User: The target is hypoxanthine phosphoribosyltransferase from Oenococcus.

Target sequence: MTDTDPRFSKILHDHREIETAAKRIGAQIDRDYAGKTPILVVVLKGAVMWAGDLFKNISIDVEMDFIDIASYHGGIASSNEITLRTDLTSDVKDRDVIIVEDIVDTGLSLRYLESLLSRRGARSVKTATMLNKQKGHKVDIRADYVGFEIDNEFVAGYGLDYQEIWRNLPFIGVVNPDIYS

Starting binder: MRTIEELIEELERLAARLGPQGEEEAEAAEFALRYYLRLGEDEFARRLARLFIDVFRRRVRAQ

Folding the sequences together gives this model.
Amino acid sequence: MTDTDPRFSKILHDHREIETAAKRIGAQIDRDYAGKTPILVVVLKGAVMWAGDLFKNISIDVEMDFIDIASYHGGIASSNEITLRTDLTSDVKDRDVIIVEDIVDTGLSLRYLESLLSRRGARSVKTATMLNKQKGHKVDIRADYVGFEIDNEFVAGYGLDYQEIWRNLPFIGVVNPDIYS
Amino acid sequence: MRTIEELIEELERLAARLGPQGEEEAEAAEFALRYYLRLGEDEFARRLARLFIDVFRRRVRAQ
Repeated sequence: MTDTDPRFSKILHDHREIETAAKRIGAQIDRDYAGKTPILVVVLKGAVMWAGDLFKNISIDVEMDFIDIASYHGGIASSNEITLRTDLTSDVKDRDVIIVEDIVDTGLSLRYLESLLSRRGARSVKTATMLNKQKGHKVDIRADYVGFEIDNEFVAGYGLDYQEIWRNLPFIGVVNPDIYS
Repeated sequence: MRTIEELIEELERLAARLGPQGEEEAEAAEFALRYYLRLGEDEFARRLARLFIDVFRRRVRAQ
């Protein structure tokens, strides 16, 4: 496979590599939750393709729900406020929950979700993320299942957007710096 | 057995009842479905669509 797409400076992971990661993590989830029925809480919109790959590769019974959160700043520095745009409908009290994320960057959305679900009485809360930017973390938080560790680079594709486009690309790429600033 | 087109239409009907945000969320779900259809995994795409429909039905009922 050659990288001939000028929108990206490099291709990090193609769909084959992502499927392989989903198989690995799905097997881990099968073992960790044997005899249980966890709820996969998919963080919209970016995590939907990753969630599909995980569902394909999990053999135990699971439930699915969606949650949609956003950062909102009335002109202040990004990422310190998280708001709930669409809540999940599942009762998570005494349930095992797996948050499904496309990327853990600052960790603020993950911290928010873990706190929210714990306050609602979830028995356990873990996270399965496709990507982890360890160097981007602003808080001491970590996902329990990680598809790929990536450098502190701006990425898009496979559910991850650039200005609401490119979510549908069948790969994850580093966006060419000439395109953004 | 319902076709993928029938399932997508049901998803869109449910999403319309949730307003513009629900429609955006259904669009994201449909991207995932179209991805699996491009891979030739039609049975999985139908299974995944039914899961999405179940989620949207619960959201409509919760309104």

All structures and outcomes here are computed predictions, not experimental measurements.

What does Gln21→Ile + Glu25→Ile + Arg58→Tyr do to the binder? Gln21 and Glu25 hydrogen-bond to the target's Thr86, and Arg58 to its Met64 backbone.

Model: This mutant ranks far lower than the start and has no reliable predicted pose. Isoleucine side chains cannot hydrogen-bond, which may matter, but the mutations cannot be judged separately.

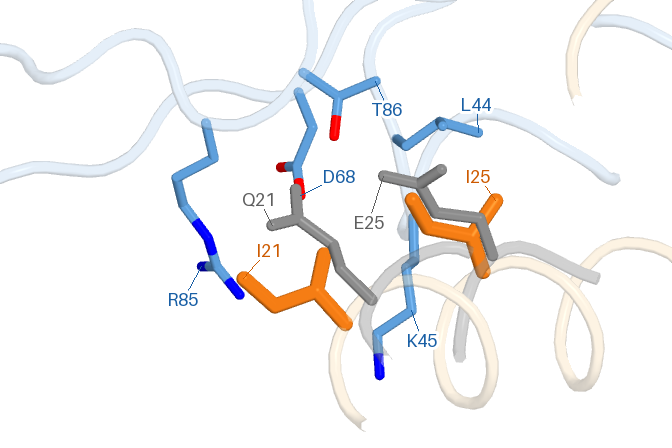
Gln21→Ile and Glu25→Ile near the target's Asp68, Arg85 and Thr86, with old side chains gray, new ones orange and target residues blue. These views use one predicted model apiece and draw its polar contacts as dashes; some don't hold up in repeat predictions, and the text doesn't count them.

User: What about Tyr36→Leu? This helix 2 tyrosine lies against the target's Gly52, hydrogen-bonding to the backbone there and to Asp53.

Model: It ranks far lower, and the binder's placement becomes uncertain. Leucine lacks both ring and hydroxyl, so it probably cannot replace that polar anchor.

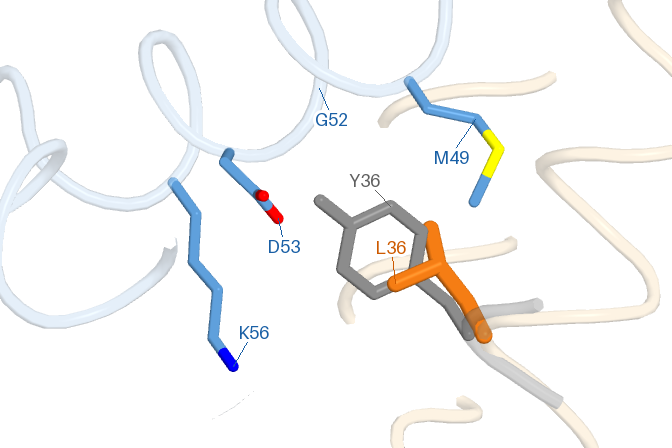
Tyr36→Leu, overlaid on the earlier pose, by the target's Gly52 and Asp53.

User: Next is Gln21→His + Leu48→Asn + Phe56→Met. Gln21 meets the target's Arg85 and Thr86; on helix 3, Leu48 touches its Phe55 and Phe56 its Phe66.

Model: The result ranks far lower, with no dependable pose. Polar asparagine may suit an aromatic surface poorly, though the other mutations could contribute.

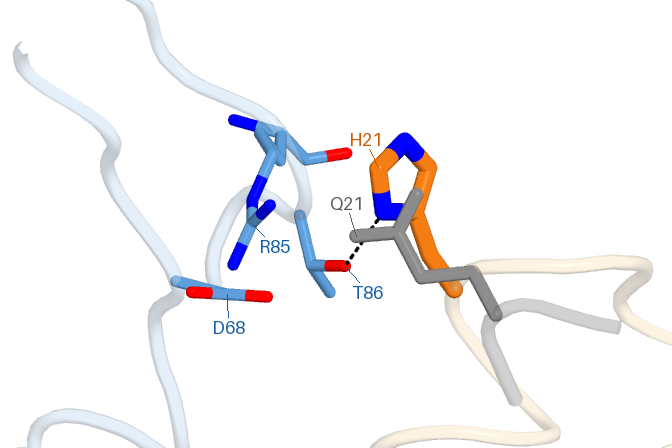
Gln21→His near the target's Asp68, Arg85 and Thr86.

User: And Ala29→Phe? The alanine, on helix 2, only grazes the target's Val48.

Model: This one ranks far higher and becomes the best design so far. The ring packs against the target's Leu44, Val48 and Phe66, apparently filling a hydrophobic space that alanine leaves empty. That seems to outweigh helix 3 losing some packing around the target's Met64 and Asp65.

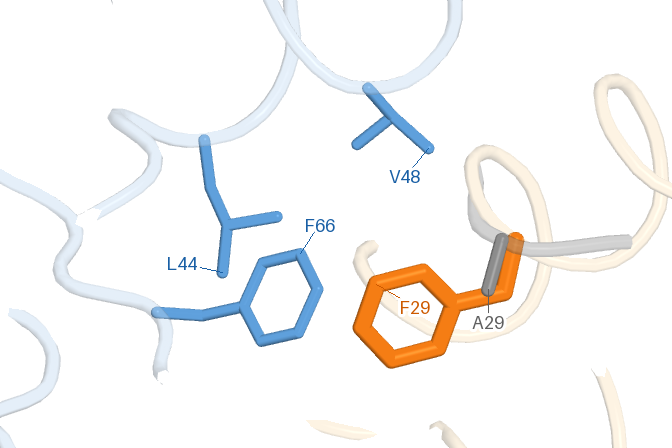
Ala29→Phe with the target's Leu44, Val48 and Phe66.

User: How does adding Ala28→Val + Tyr35→Phe + Val55→Ser go? Ala28 touches the target's Lys45, Tyr35 its Met49 and Tyr158, and Val55 its Phe66.

Model: The mutant ranks higher, so all three carry forward. Val28 additionally reaches the target's Val48, Phe35 adds its His15 and Pro170, and Ser55 still touches its Phe66. Broader nonpolar packing from helix 2 is a plausible reason, though no mutation earns credit alone.

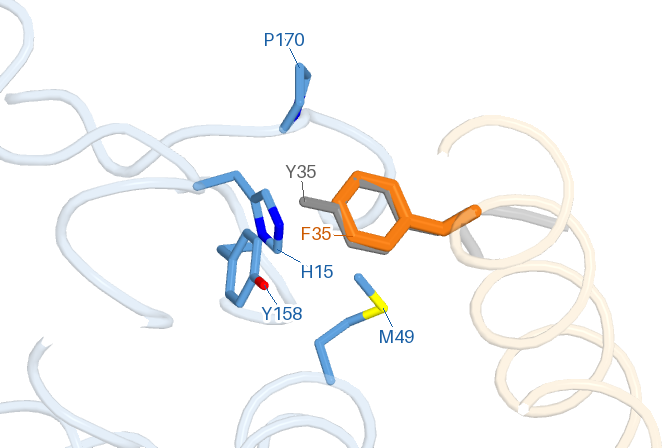
Tyr35→Phe among the target's His15, Met49, Tyr158 and Pro170.

User: Consider Phe29→Glu + Phe31→Tyr + Arg59→Gln. Phe29 sits on the target's Leu44, Val48 and Phe66, Phe31 on its Met49 and Asn168, and Arg59 on its Thr86 and Thr89.

Model: Against the best design so far, it ranks far lower and finds no convincing pose. Burying a charge at position 29 is the likeliest problem, as glutamate would shed water without gaining a partner.

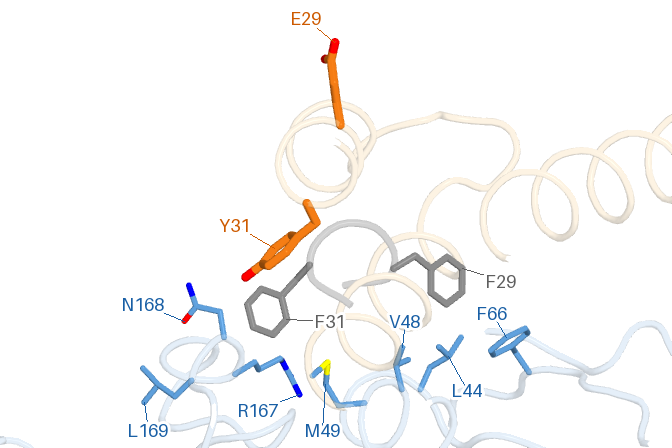
Phe29→Glu and Phe31→Tyr, overlaid on the earlier pose, near the target's Val48, Phe66 and Asn168.

User: What happens with Val28→Trp? The valine rests against the target's Lys45 and Val48.

Model: The design ranks far lower. Tryptophan keeps the target's Lys45 and reaches its Arg167, but leaves its Val48. The large ring is probably unable to settle where valine does.

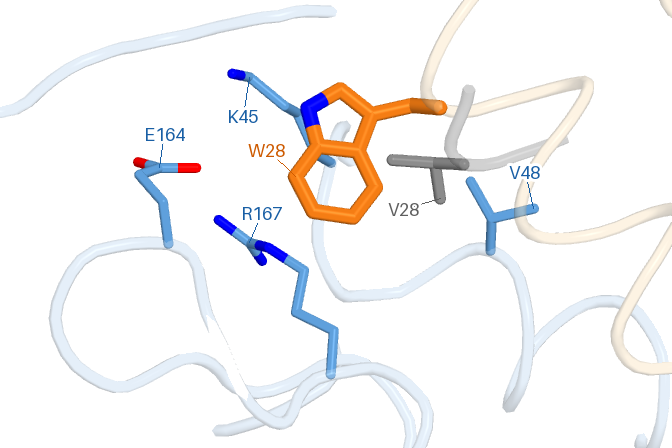
Val28→Trp near the target's Lys45, Val48 and Arg167.

User: On helix 3, what about Arg47→Met + Arg58→Tyr + Arg59→Lys? Arg47 touches the target's Phe55, Arg58 hydrogen-bonds to its Thr89, and Arg59 lies along its Thr86 and Thr89.

Model: Together they rank far lower. Met47 keeps its contact, but Tyr58 touches the target's Thr89 without the hydrogen bond, and Lys59 retains only its Thr86. Arginine's reach and hydrogen bonding may be what is missing.

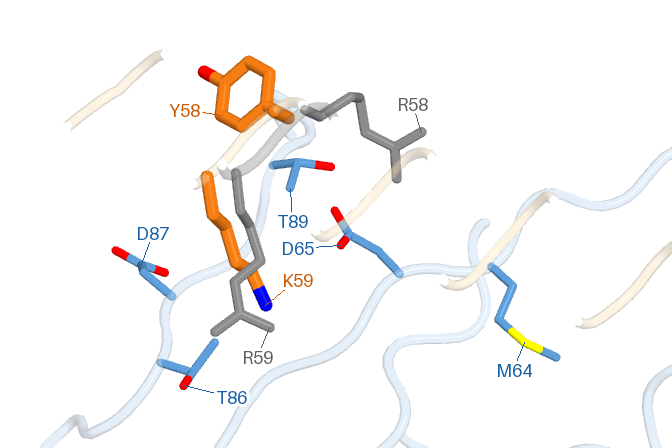
Arg58→Tyr and Arg59→Lys near the target's Thr86 and Thr89.

User: And Ala32→Tyr + Tyr36→Lys + Phe44→Gln? Ala32 hardly reaches the target's Val48 and Met49, Tyr36 hydrogen-bonds to its Asp53, and Phe44 covers its Gly52, Phe55 and Lys56.

Model: This combination ranks far lower, with no trustworthy binding mode. Two interface rings give way to flexible polar chains, and tyrosine may crowd position 32; any of these could be responsible.

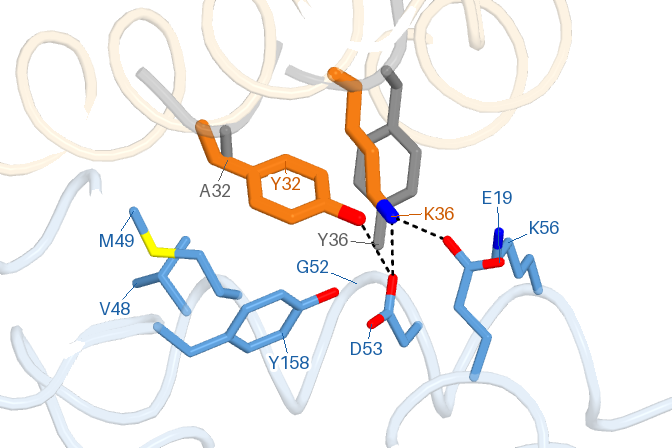
Ala32→Tyr and Tyr36→Lys near the target's Val48, Met49 and Asp53.

User: How about Gln21→Arg + Ala32→Val + Leu51→Val? Gln21 now hydrogen-bonds to the target's Asp68, Arg85 and Thr86, Ala32 skims its Val48 and Met49, and Leu51 touches its Phe55 and Met64.

Model: It ranks higher, making it the best design so far. Val32 packs against the target's Val48 and Met49, Val51 keeps leucine's partners, and binder Leu48 and Phe52 gain nonpolar contacts. Arg21 gives up the hydrogen bonds and puts positive charge beside the target's Arg85, so improved packing is the more plausible explanation, though nothing isolates it.

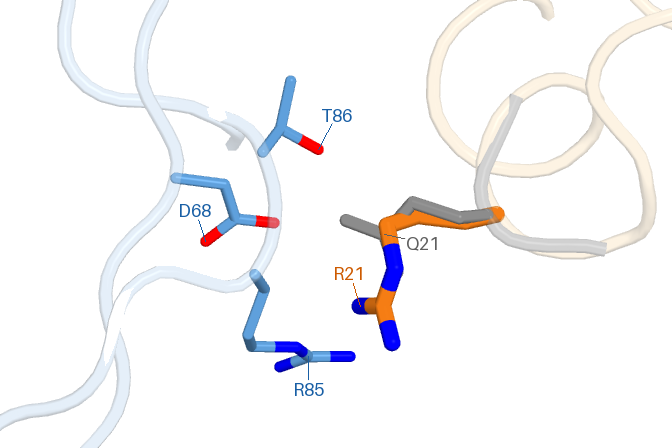
Gln21→Arg near the target's Asp68, Arg85 and Thr86.

User: What follows from Val32→Ile + Leu48→Ile + Arg58→Trp? Val32 touches the target's Val48 and Met49, and Leu48 its Phe55. Arg58 forms a salt bridge with its Asp65 and hydrogen-bonds to its Thr89 and Met64 backbone.

Model: The mutant ranks far lower and cannot be placed reliably. Tryptophan cannot reproduce arginine's polar network, although the subtler isoleucine changes may also hurt.

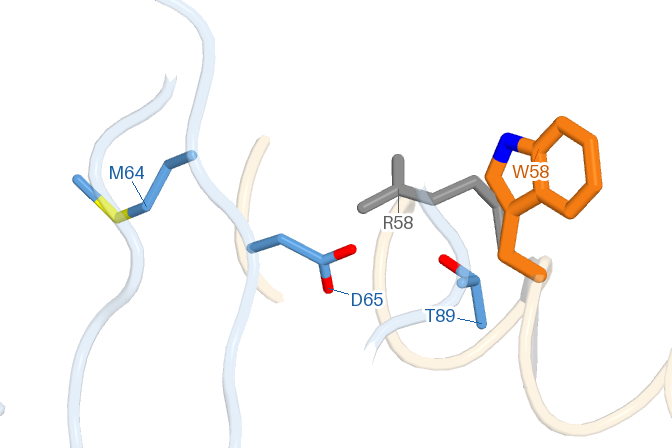
Arg58→Trp, overlaid on the earlier pose, by the target's Met64, Asp65 and Thr89.

User: And Leu48→Ala alone, where the leucine leans on the target's Phe55?

Model: That ranks far lower, leaving the pose uncertain. Alanine is probably too short to cover the ring, and the leucine may also support the binder's own helix packing.

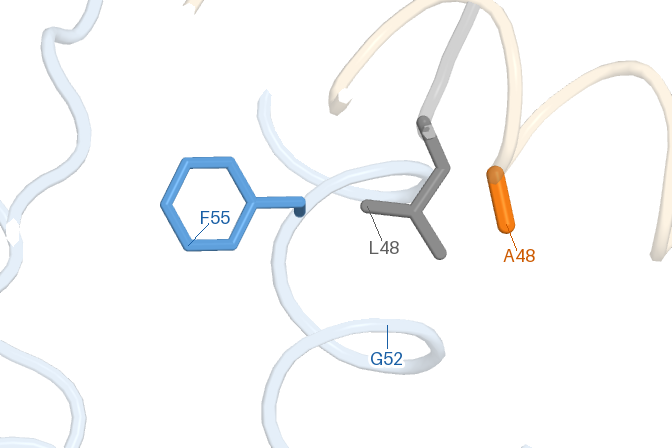
Leu48→Ala near the target's Gly52 and Phe55.

User: What does Leu39→Glu do? This helix 2 leucine touches the target's His15.

Model: The ranking is essentially unchanged, and Leu39 stays. Glutamate makes only glancing contact with the histidine, suggesting that this contact contributes little and the position tolerates charge.

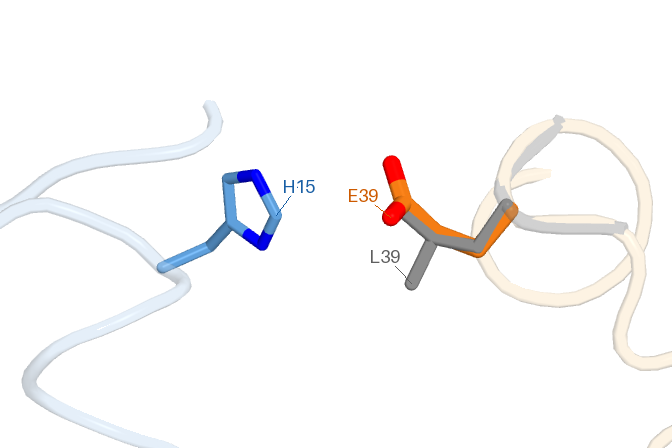
Leu39→Glu beside the target's His15.

User: Next comes Arg21→Glu + Val28→Ile + Arg47→Phe. Arg21 lies by the target's Arg85, Val28 on its Lys45 and Val48, and Arg47 on its Phe55.

Model: This mutant ranks lower. Glu21 and binder Glu24 both gain salt bridges to the target's Arg85, while Ile28 and Phe47 keep the same partners as before. These contacts do not explain the drop.

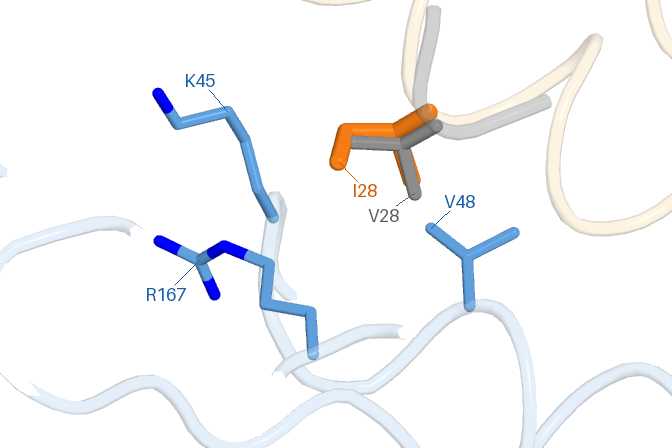
Val28→Ile near the target's Lys45, Val48 and Arg167.

User: What about Phe31→Leu? The ring now rests on the target's Arg167 and Asn168.

Model: It ranks about level with the best design so far, which keeps Phe31. Leucine touches the same residues, so this target loop apparently does not require an aromatic partner.

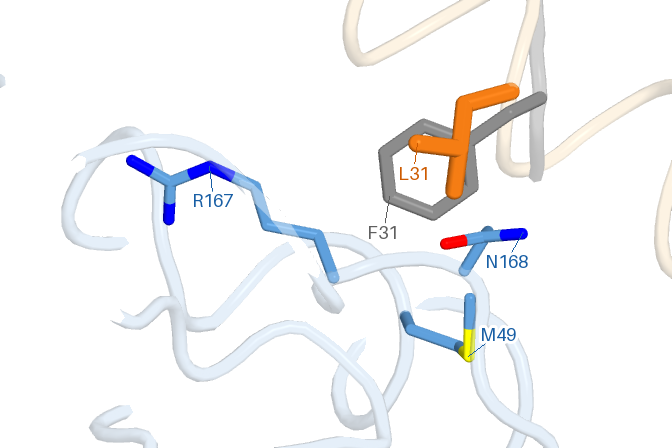
Phe31→Leu by the target's Arg167 and Asn168.

User: And Tyr36→Phe + Phe52→Met + Arg59→Lys? Tyr36 hydrogen-bonds to the target's Asp53, Phe52 sits against its Val48 and Phe66, and Arg59 touches its Thr86.

Model: These rank far lower. Phe36 stays in contact but cannot hydrogen-bond, Met52 scarcely reaches its partners, and Lys59 still touches the target's Thr86. Binder Arg58 also loses its salt bridge. The missing hydroxyl and the thinner packing could both matter.

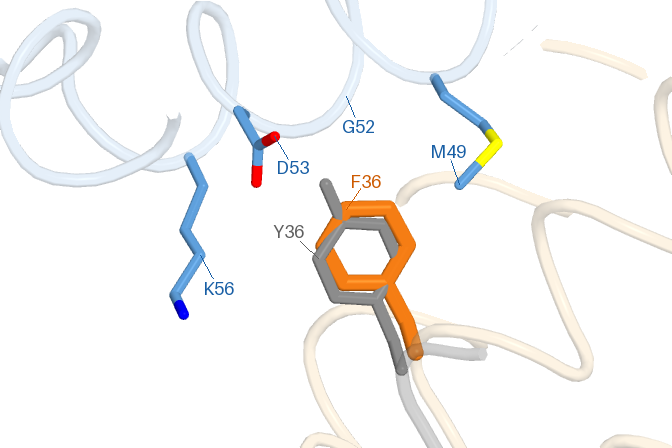
Tyr36→Phe near the target's Gly52 and Asp53.

User: How does Phe31→Met + Val32→Phe + Phe44→Ala fare? Phe31 meets the target's Arg167 and Asn168, Val32 its Val48 and Met49, and Phe44 its Gly52, Phe55 and Lys56.

Model: It ranks far lower. Met31 adds the target's Met49 and Phe32 its Gly52, but binder Tyr36 stops packing on that glycine, and Ala44 keeps only the target's Lys56. Crowding at position 32 and a gap at 44 are both plausible causes.

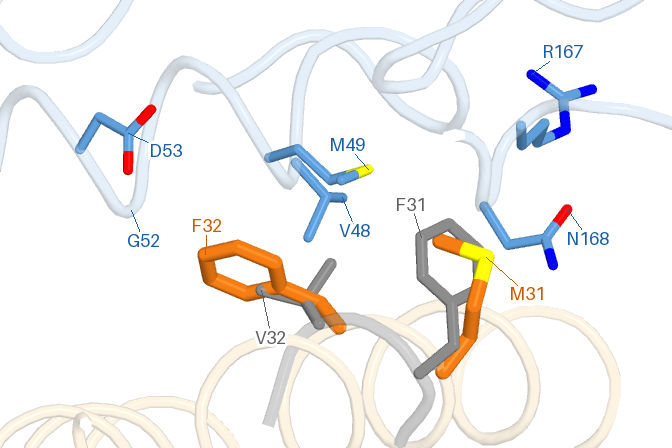
Phe31→Met and Val32→Phe near the target's Val48, Met49, Gly52 and Asn168.

User: What about Phe29→Ile, where the ring contacts the target's Leu44, Val48 and Phe66?

Model: The mutant ranks far lower, without a credible pose. Since alanine also ranks far below phenylalanine here, being nonpolar seems insufficient; the site probably needs the ring's reach and flat shape.

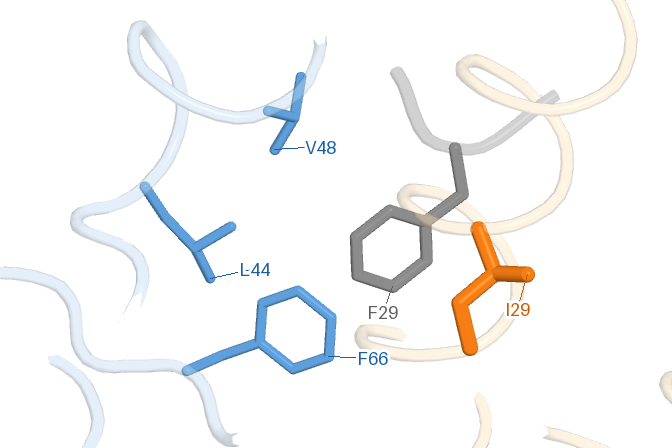
Phe29→Ile with the target's Leu44, Val48 and Phe66.

User: Which design is best overall?

Model: It is the one carrying Gln21→Arg + Ala28→Val + Ala29→Phe + Ala32→Val + Tyr35→Phe + Leu51→Val + Val55→Ser. It ranks far higher than the start, and its interface is predicted with confidence.

Final sequence: MRTIEELIEELERLAARLGPRGEEEAEVFEFVLRFYLRLGEDEFARRLARVFIDSFRRRVRAQ

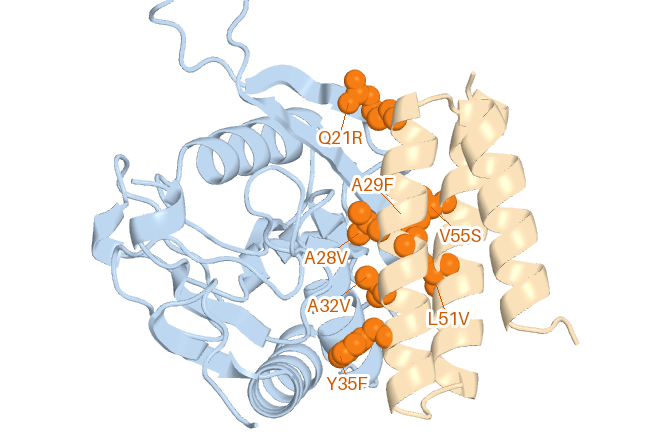
The whole final complex, with the target pale blue, the binder pale orange and side chains that differ from the start as orange spheres.

User: What does this target want from a binder?

Model: The predictions favor closely fitted nonpolar packing from helices 2 and 3, edged by polar anchors. Single mutations give the clearest support to binder Phe29 on the target's Leu44, Val48 and Phe66, Leu48 on its Phe55, and Tyr36 at its Gly52 and Asp53.

Combined mutations suggest, less firmly, valine at binder positions 28 and 32, phenylalanine at 35, 44 and 52, and arginine at 58 to reach the target's Asp65 and Thr89. Binder position 31 accepts leucine, and 39 accepts glutamate.

The predictions argue against large rings at binder position 28 and probably 32, smaller or charged side chains at 29, shortening Leu48, and replacing the hydrogen-bonding Tyr36 or Arg58. Added salt bridges do not guarantee stronger predicted binding.